Designing an antibody against a PqqD family protein

A glutamate sits just past a short loop on this PqqD family protein from Xanthomonadales, with an arginine and a tyrosine following it along a strand. These residues lie in the site approached by an antibody Fv. Every structure and outcome here comes from computer prediction, and none from experiment.

Target sequence: MTASATKITLASRVRPSASALIQPTGDEAIVLDITGERYYGLNEVGARLWALLISNPLLEDAHHRLLDEYTVTASDLERDLITIVDHLAEAGLVSVD

Starting antibody: VH: EVQLVESGGGLVQPGGSLRLSCAASGYTISKYASHWVRQAPGKGLEWVARVYPDDGETSYNQKFKGRFTLSVDNSKNTAYLQMNSLRAEDTAVYYCARGMLMWWGQGTLVTVSS VL: DIQMTQSPSSLSASVGDRVTITCRSSQSVLQVGSLHLLHWYQQKPGKAPKLLIYTASRLQSGVPSRFSGSGSGTDFTLTISSLQPEDFATYFCSQTGPDSYTFGQGTKVEIK

Co-folded model of the target and the binder:
Amino acid sequence: MTASATKITLASRVRPSASALIQPTGDEAIVLDITGERYYGLNEVGARLWALLISNPLLEDAHHRLLDEYTVTASDLERDLITIVDHLAEAGLVSVD
Amino acid sequence: EVQLVESGGGLVQPGGSLRLSCAASGYTISKYASHWVRQAPGKGLEWVARVYPDDGETSYNQKFKGRFTLSVDNSKNTAYLQMNSLRAEDTAVYYCARGMLMWWGQGTLVTVSS
Amino acid sequence: DIQMTQSPSSLSASVGDRVTITCRSSQSVLQVGSLHLLHWYQQKPGKAPKLLIYTASRLQSGVPSRFSGSGSGTDFTLTISSLQPEDFATYFCSQTGPDSYTFGQGTKVEIK
Repeated sequence: MTASATKITLASRVRPSASALIQPTGDEAIVLDITGERYYGLNEVGARLWALLISNPLLEDAHHRLLDEYTVTASDLERDLITIVDHLAEAGLVSVD
Repeated sequence: EVQLVESGGGLVQPGGSLRLSCAASGYTISKYASHWVRQAPGKGLEWVARVYPDDGETSYNQKFKGRFTLSVDNSKNTAYLQMNSLRAEDTAVYYCARGMLMWWGQGTLVTVSS
Repeated sequence: DIQMTQSPSSLSASVGDRVTITCRSSQSVLQVGSLHLLHWYQQKPGKAPKLLIYTASRLQSGVPSRFSGSGSGTDFTLTISSLQPEDFATYFCSQTGPDSYTFGQGTKVEIK
């Protein structure tokens, strides 16, 4: 497989997979990957990020919106979002361009 | 074509051990959960265990806690169920299944009897 | 654990009859979007279970359209609109949530 790890930055555009369905569970969520026949859990930040990416795939815009919603530093949130997107991309739940 | 083929069943005495195999073909086993489900003669279906091979996360029906161990060998595209301390009530056909229990093998019979 | 109870446990029917089997869960079956993670299987003697309906209402490929499923929450139904000779079998429901995997006790459909 020649698909190398994509370096994810706030300039990245992140799109949830068409085969992934989300179900909110309180502040968190469950994602069903229909193609992979598997469940994934999203914590509160991940669930909120997913909702933002549905309407706007630019990670920088999601970062800006989430800074308004959470008491964290911009650099801490950036690191958290990149980690979340890395995990989602590894699971095939999002594509990154 | 997706196929799951169980093997390793047979006659064993109480207290004995068996290892069941589930050879997968038509798909890469590491991309999906593998399950074992059993059915005693004339009885209903009972879930035994599941593994996600990519991260190794396993879950067992607590009824079998400590006696049964599920594992996967990705290089052989095969899942295994190690059954120890077998009892007569473990007599059943053991099926392997994929994902959310949507694909099943044909089963292998385990008989625990003196 | 979510307990699954089927009704009836057995029934006798003739070819051409409409057959209805219900599955009731002790708590809501997992729902993701519009999909309820409840499935129906057919099993003939000496054979593995065969998937008929997945996610409550979706027909598995190769399964005749006389089979259908419906329901939500805790109450689900499998319907065979016109029973055929090959449909005499035992039917099971199951739920496949992230926490547990449980089956109904089965419903045996016999020839009258």

Numbering runs sequentially along each chain, not by an antibody scheme. At the start, the target's glutamate, E37, pairs with heavy-chain R98, and target R38 pairs with heavy-chain D54 and D55. The light chain covers target L21, Q23 and Y39. This design is the first baseline, and a candidate's edits are kept only if it outranks the current baseline.

What do heavy-chain K31R and A33T do? The ranking is about the same, so neither is kept. The arginine only brushes target G36, as the lysine does, and the threonine just reaches target R38. Light-chain T96 gains a hydrogen bond to target Y39, while heavy-chain D55 loses its salt bridge.

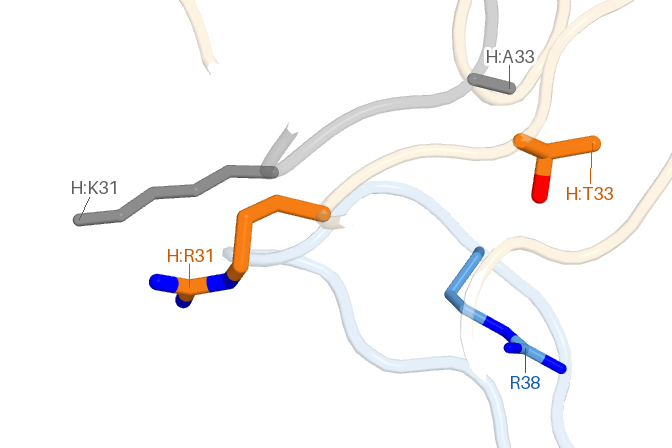
Heavy-chain K31R and A33T near target R38, with old side chains in gray, new ones in orange and the target's residues in blue. In every panel, a dashed line is a polar contact in that particular model; only those that persist from model to model count as bonds in the text.

How about heavy-chain D54L with light-chain G97P? This pair is expected to hurt. Leucine cannot keep the aspartate's salt bridge to target R38, and proline may constrain the loop beside target Y39. The candidate has no reliable pose, so both explanations are inferences.

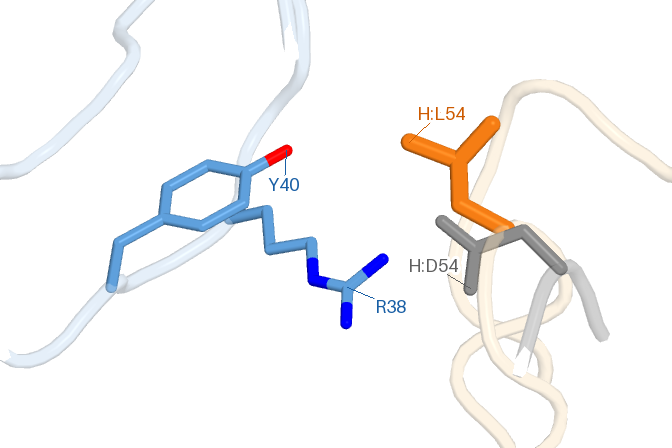
Heavy-chain D54L, overlaid on the earlier pose, with target R38 and Y40.

What happens with heavy-chain Y32D and A33T? The candidate ranks better and becomes the baseline. The tyrosine's packing on target G36 and E37 gives way to an aspartate hydrogen bond with target T35. The threonine bonds backbone to backbone with target T35 and also bonds to the backbone of G36.

The pose shifts, and target E37 trades heavy-chain R98 for hydrogen bonds with heavy-chain H35 and light-chain Y101. Since A33T makes little difference alongside K31R, its new contacts may depend on having a smaller neighbor.

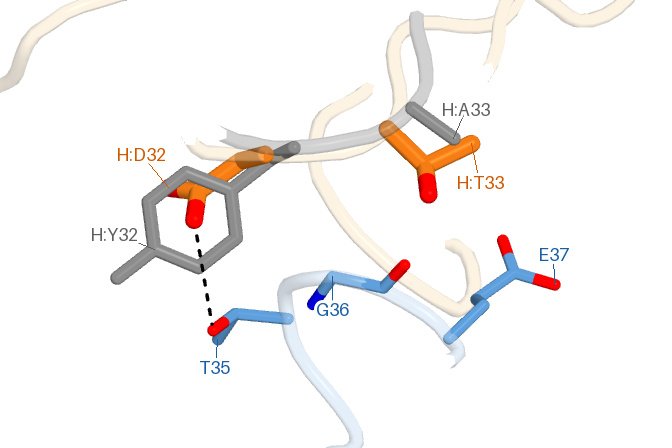
Heavy-chain Y32D and A33T with target T35, G36 and E37, the old binder overlaid on the new pose.

Do heavy-chain T28S and light-chain H36N matter? The predicted effect is positive, and both join the baseline. Neither position has a lasting contact with the target before or after, so the contacts do not explain the gain.

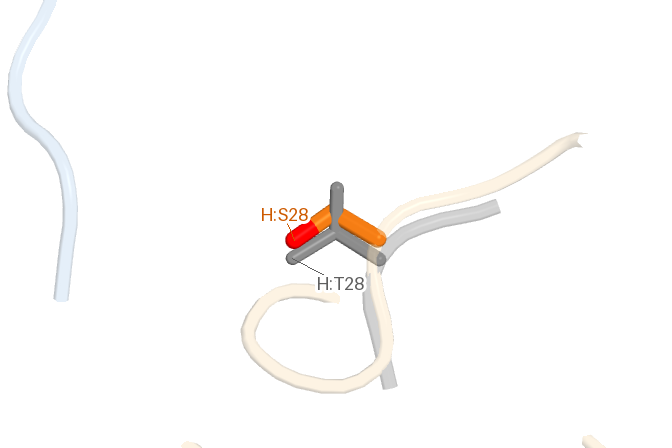
Heavy-chain T28S, with no target residue near enough to draw.

How do light-chain V32L and L37P fare? They rank far worse. In the baseline, the valine rests on target Y39, and the leucine grazes target L32 and Y39. The candidate cannot be placed with confidence; crowding from the larger side chain or loop distortion by proline could be responsible.

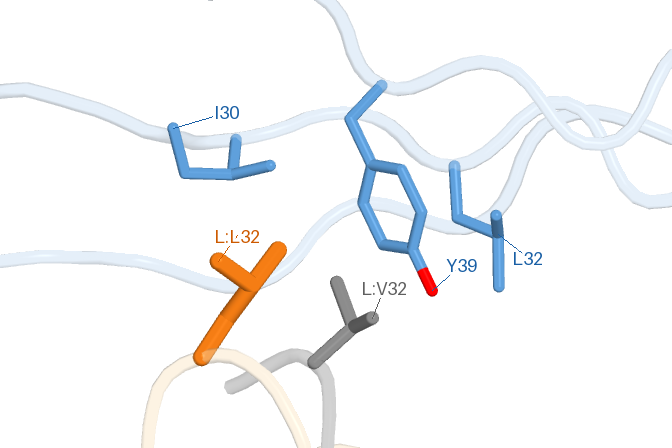
Light-chain V32L with target I30, L32 and Y39.

What follows from heavy-chain T33N and M100L? The candidate is predicted to bind far worse, and its pose is uncertain. The original residues bond backbone to backbone with target T35 and I34, respectively, and both lie against target E37. Their side-chain shapes may be what lets the backbones meet.

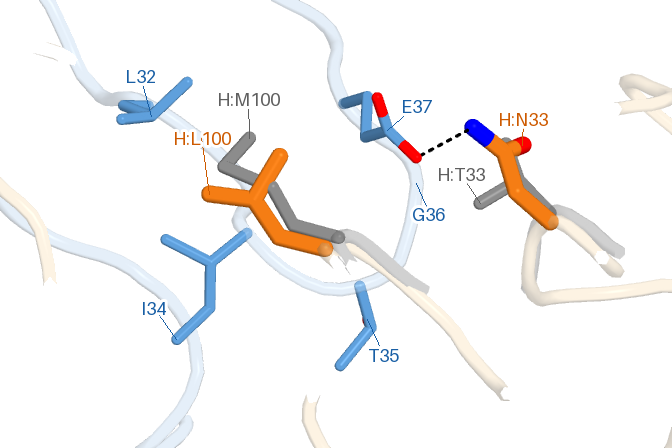
Heavy-chain T33N and M100L with target I34, T35, G36 and E37.

What about heavy-chain P53S and E57T? Together they are expected to help, and both are carried forward. Neither new residue holds the target, and the glutamate's salt bridge to target R38 disappears. However, heavy-chain K31 and Y52 gain hydrogen bonds to the backbones of target E90 and E37, respectively, and heavy-chain R98 settles against target T35. The benefit may therefore be indirect.

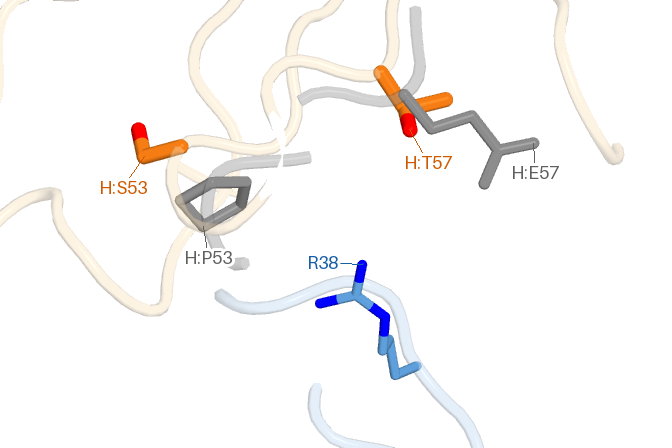
Heavy-chain E57T and P53S with target R38.

Where do heavy-chain D54G and light-chain L35W lead? They give a far poorer predicted binder. Glycine gives up a salt bridge to target R38, while tryptophan spreads beyond target L21 and Q23 onto I22 and L32. The pose moves, and heavy-chain T33 and Y52 lose their hydrogen bonds to target E37. The added packing apparently does not compensate.

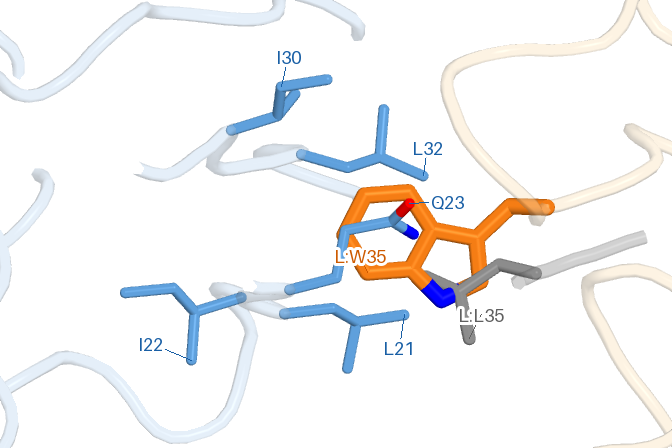
Light-chain L35W with target L21, I22, Q23 and L32.

How does heavy-chain T33S do with light-chain L35D? The predicted effect is strongly negative. Serine still bonds to target E37, but its backbone partner slips from target T35 to G36, and heavy-chain D32 lets go of T35. The new aspartate loses the leucine's contact with target Q23 and sets a charge against nonpolar L21, probably a poor match.

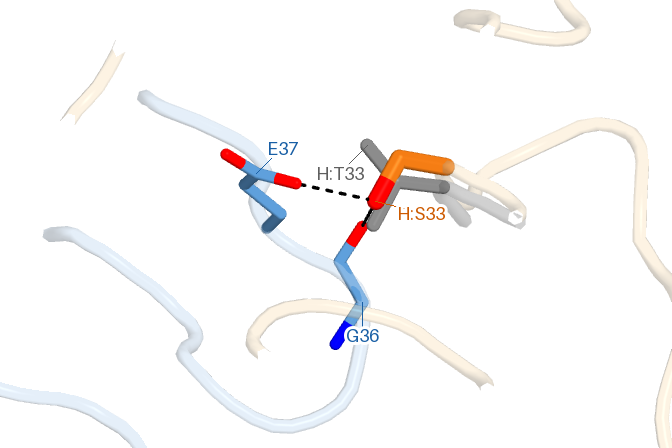
Heavy-chain T33S with target G36 and E37, the old binder overlaid on the new pose.

What if heavy-chain G99E accompanies light-chain V32A? The pair ranks far worse. Where glycine merely skims the target loop, glutamate presses on target T35, and heavy-chain D32 and T33 lose hydrogen bonds there, which suggests crowding. The alanine lies on target I30 instead of Y39.

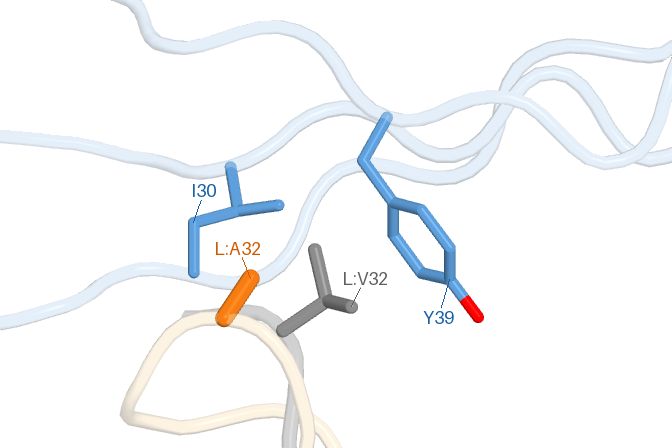
Light-chain V32A with target I30 and Y39, the old binder overlaid on the new pose.

What comes of heavy-chain K31Q and Y52Q? They make a poorer predicted binder. The lysine's bond to the target E90 backbone is lost. The glutamine replacing tyrosine bonds to the backbone of target G36 instead of E37, and lacks the ring's packing on E37 and R38. Heavy-chain D55 also parts from target R38.

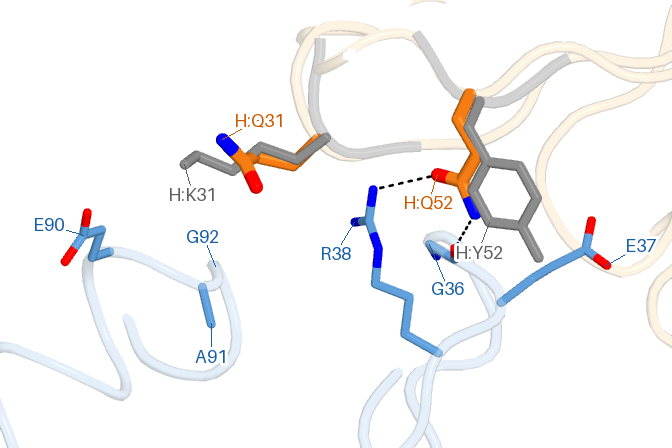
Heavy-chain K31Q and Y52Q with target G36, E37, R38 and E90.

And heavy-chain D32A with light-chain Y101K? These edits are expected to hurt a great deal. Lysine turns the tyrosine's hydrogen bond with target E37 into a salt bridge, but alanine cannot keep the aspartate's bond to target T35. Heavy-chain T33 also loses bonds to target T35 and E37, so the new charge pair seems a poor trade.

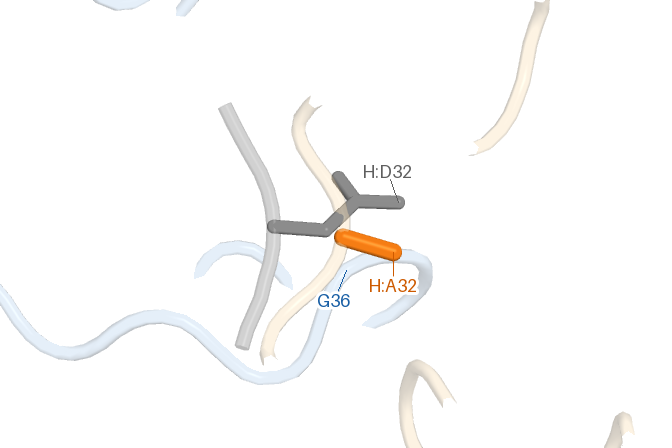
Heavy-chain D32A with target G36, the old binder overlaid on the new pose.

How do heavy-chain D32S and light-chain S34V compare with the baseline? They rank far worse. In a shifted pose, the new serine bonds to target E37 instead of T35, and the backbone pairing of heavy-chain T33 moves the same way. Valine loses the light-chain serine's hydrogen bonds to target Q23.

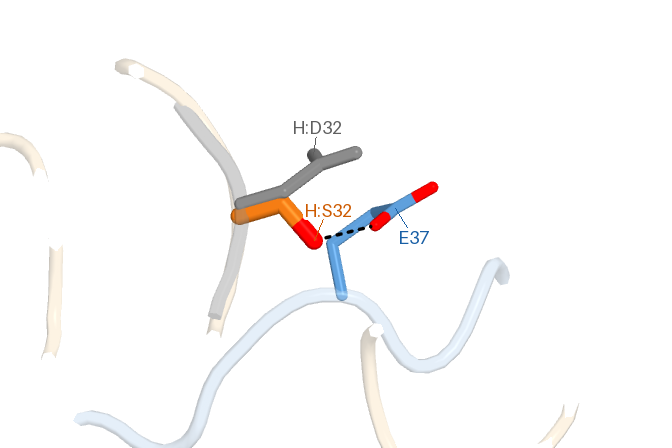
Heavy-chain D32S with target E37, the old binder overlaid on the new pose.

What is the effect of heavy-chain D32Y and M102Q? The candidate is predicted to bind much worse. Tyrosine returns to target G36 and E37 in place of the bond to T35, and glutamine leaves the methionine's nonpolar partner, target I34, for E37. The pose shifts, restoring some starting light-chain contacts but separating heavy-chain T33 from the target T35 backbone.

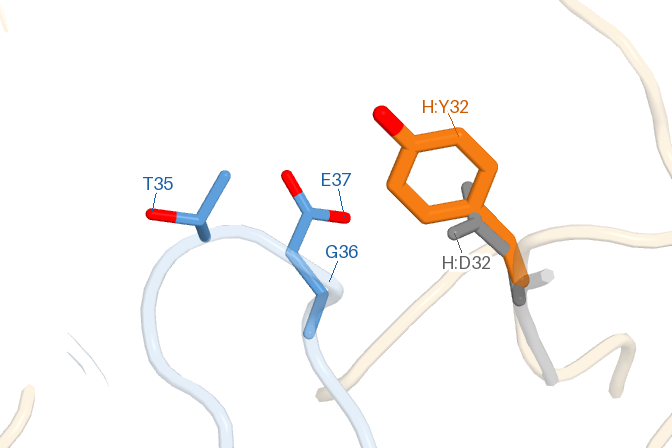
Heavy-chain D32Y with target T35, G36 and E37, the old binder overlaid on the new pose.

What do heavy-chain K31D and light-chain L35N bring? Their predicted effect is sharply negative. The aspartate exchanges the lysine's bond to target E90 for one to R38, and heavy-chain D32 ends up near target D33, where like charges may repel. The polar asparagine keeps the leucine's contact with target L21 but loses Q23.

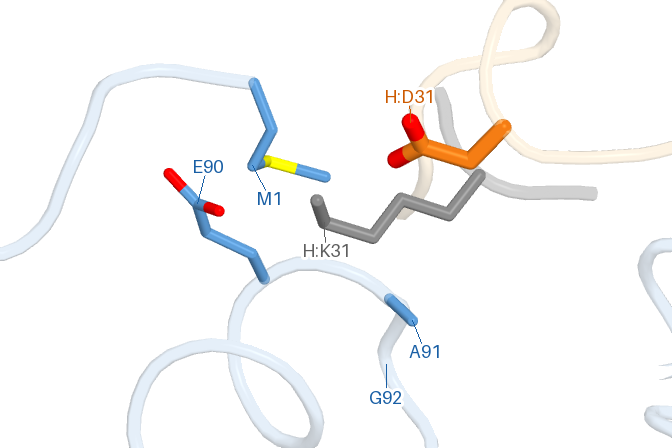
Heavy-chain K31D with target M1, E90, A91 and G92.

How about heavy-chain T33R with G99D? This is a much poorer predicted binder, with no dependable pose. Threonine bonds to target T35 and E37 in the baseline, and glycine lies just beside them. Larger, charged side chains may not fit there, and aspartate could repel target E37.

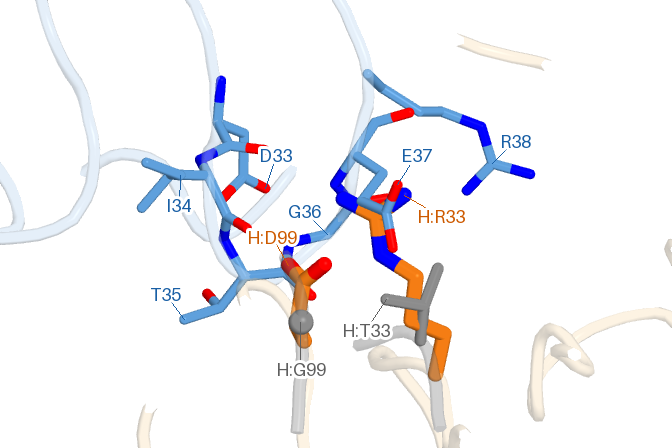
Heavy-chain T33R and G99D, overlaid on the earlier pose, with target D33 through R38.

What happens with heavy-chain Y52K and light-chain Y54R? The candidate ranks far worse. Lysine keeps the bond to the target E37 backbone but brings a positive charge close to target R38. Arginine only grazes target L21 and I34, where the framework tyrosine packs. Both spots appear to suit an uncharged ring.

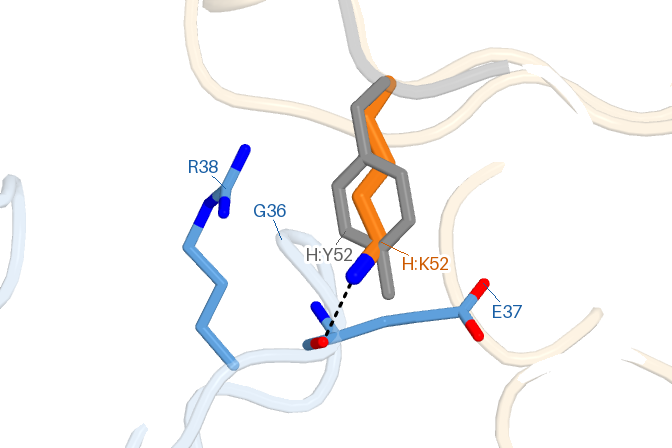
Heavy-chain Y52K with target G36, E37 and R38.

What results from heavy-chain Y52Q and D54Q? They are expected to hurt. Both glutamines hydrogen-bond to target R38, but the tyrosine's packing is gone, as are the salt bridges from heavy-chain D54 and D55. Neutral hydrogen bonds seem an incomplete substitute around this arginine.

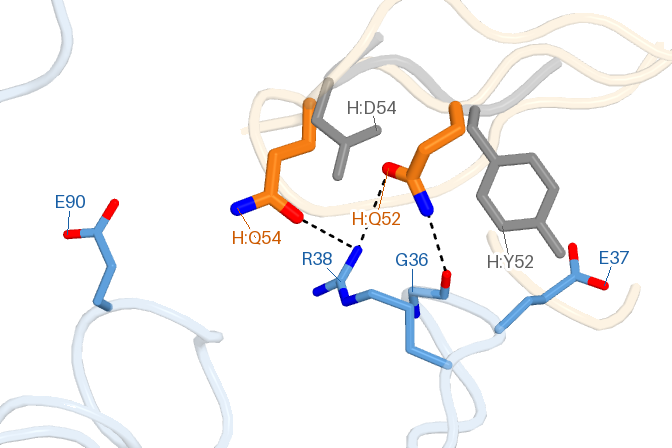
Heavy-chain Y52Q and D54Q with target G36, E37, R38 and E90.

The best design overall carries heavy-chain T28S, Y32D, A33T, P53S and E57T, plus light-chain H36N. It ranks far better than the start, and its interface is predicted with moderate confidence.

Final antibody: VH: EVQLVESGGGLVQPGGSLRLSCAASGYSISKDTSHWVRQAPGKGLEWVARVYSDDGTTSYNQKFKGRFTLSVDNSKNTAYLQMNSLRAEDTAVYYCARGMLMWWGQGTLVTVSS VL: DIQMTQSPSSLSASVGDRVTITCRSSQSVLQVGSLNLLHWYQQKPGKAPKLLIYTASRLQSGVPSRFSGSGSGTDFTLTISSLQPEDFATYFCSQTGPDSYTFGQGTKVEIK

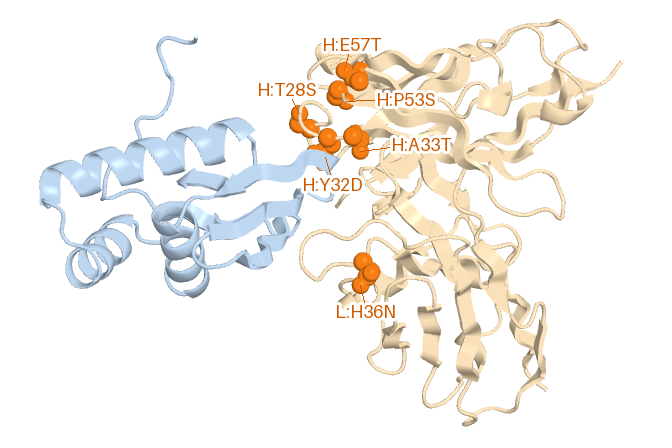
The final complex, with the target pale blue, the binder pale orange and side chains that differ from the start as orange spheres.

The predictions favor a close fit to the target stretch from I34 to R38, although paired edits leave each position's share uncertain. Small polar side chains, specifically heavy-chain D32 and T33, hold target T35, while nonpolar heavy-chain M100 and M102 cover target I34. Target E37 takes hydrogen bonds from heavy-chain T33 and H35 and light-chain Y101, and a salt bridge from heavy-chain R50. Target R38 is matched by aromatic heavy-chain Y52 and acidic D54 and D55.

Around this core, the favored design has heavy-chain K31 reaching the target E90 backbone and polar light-chain S34 bonding to target Q23. Light-chain V32, L35 and Y54 supply hydrophobic packing across target Y39, L21 and I34. The predictions argue against bulk at heavy-chain positions 32, 33 and 99, positive charge beside target R38, small polar or charged replacements against target L21, and new contacts that come at the cost of the hydrogen bonds to target T35.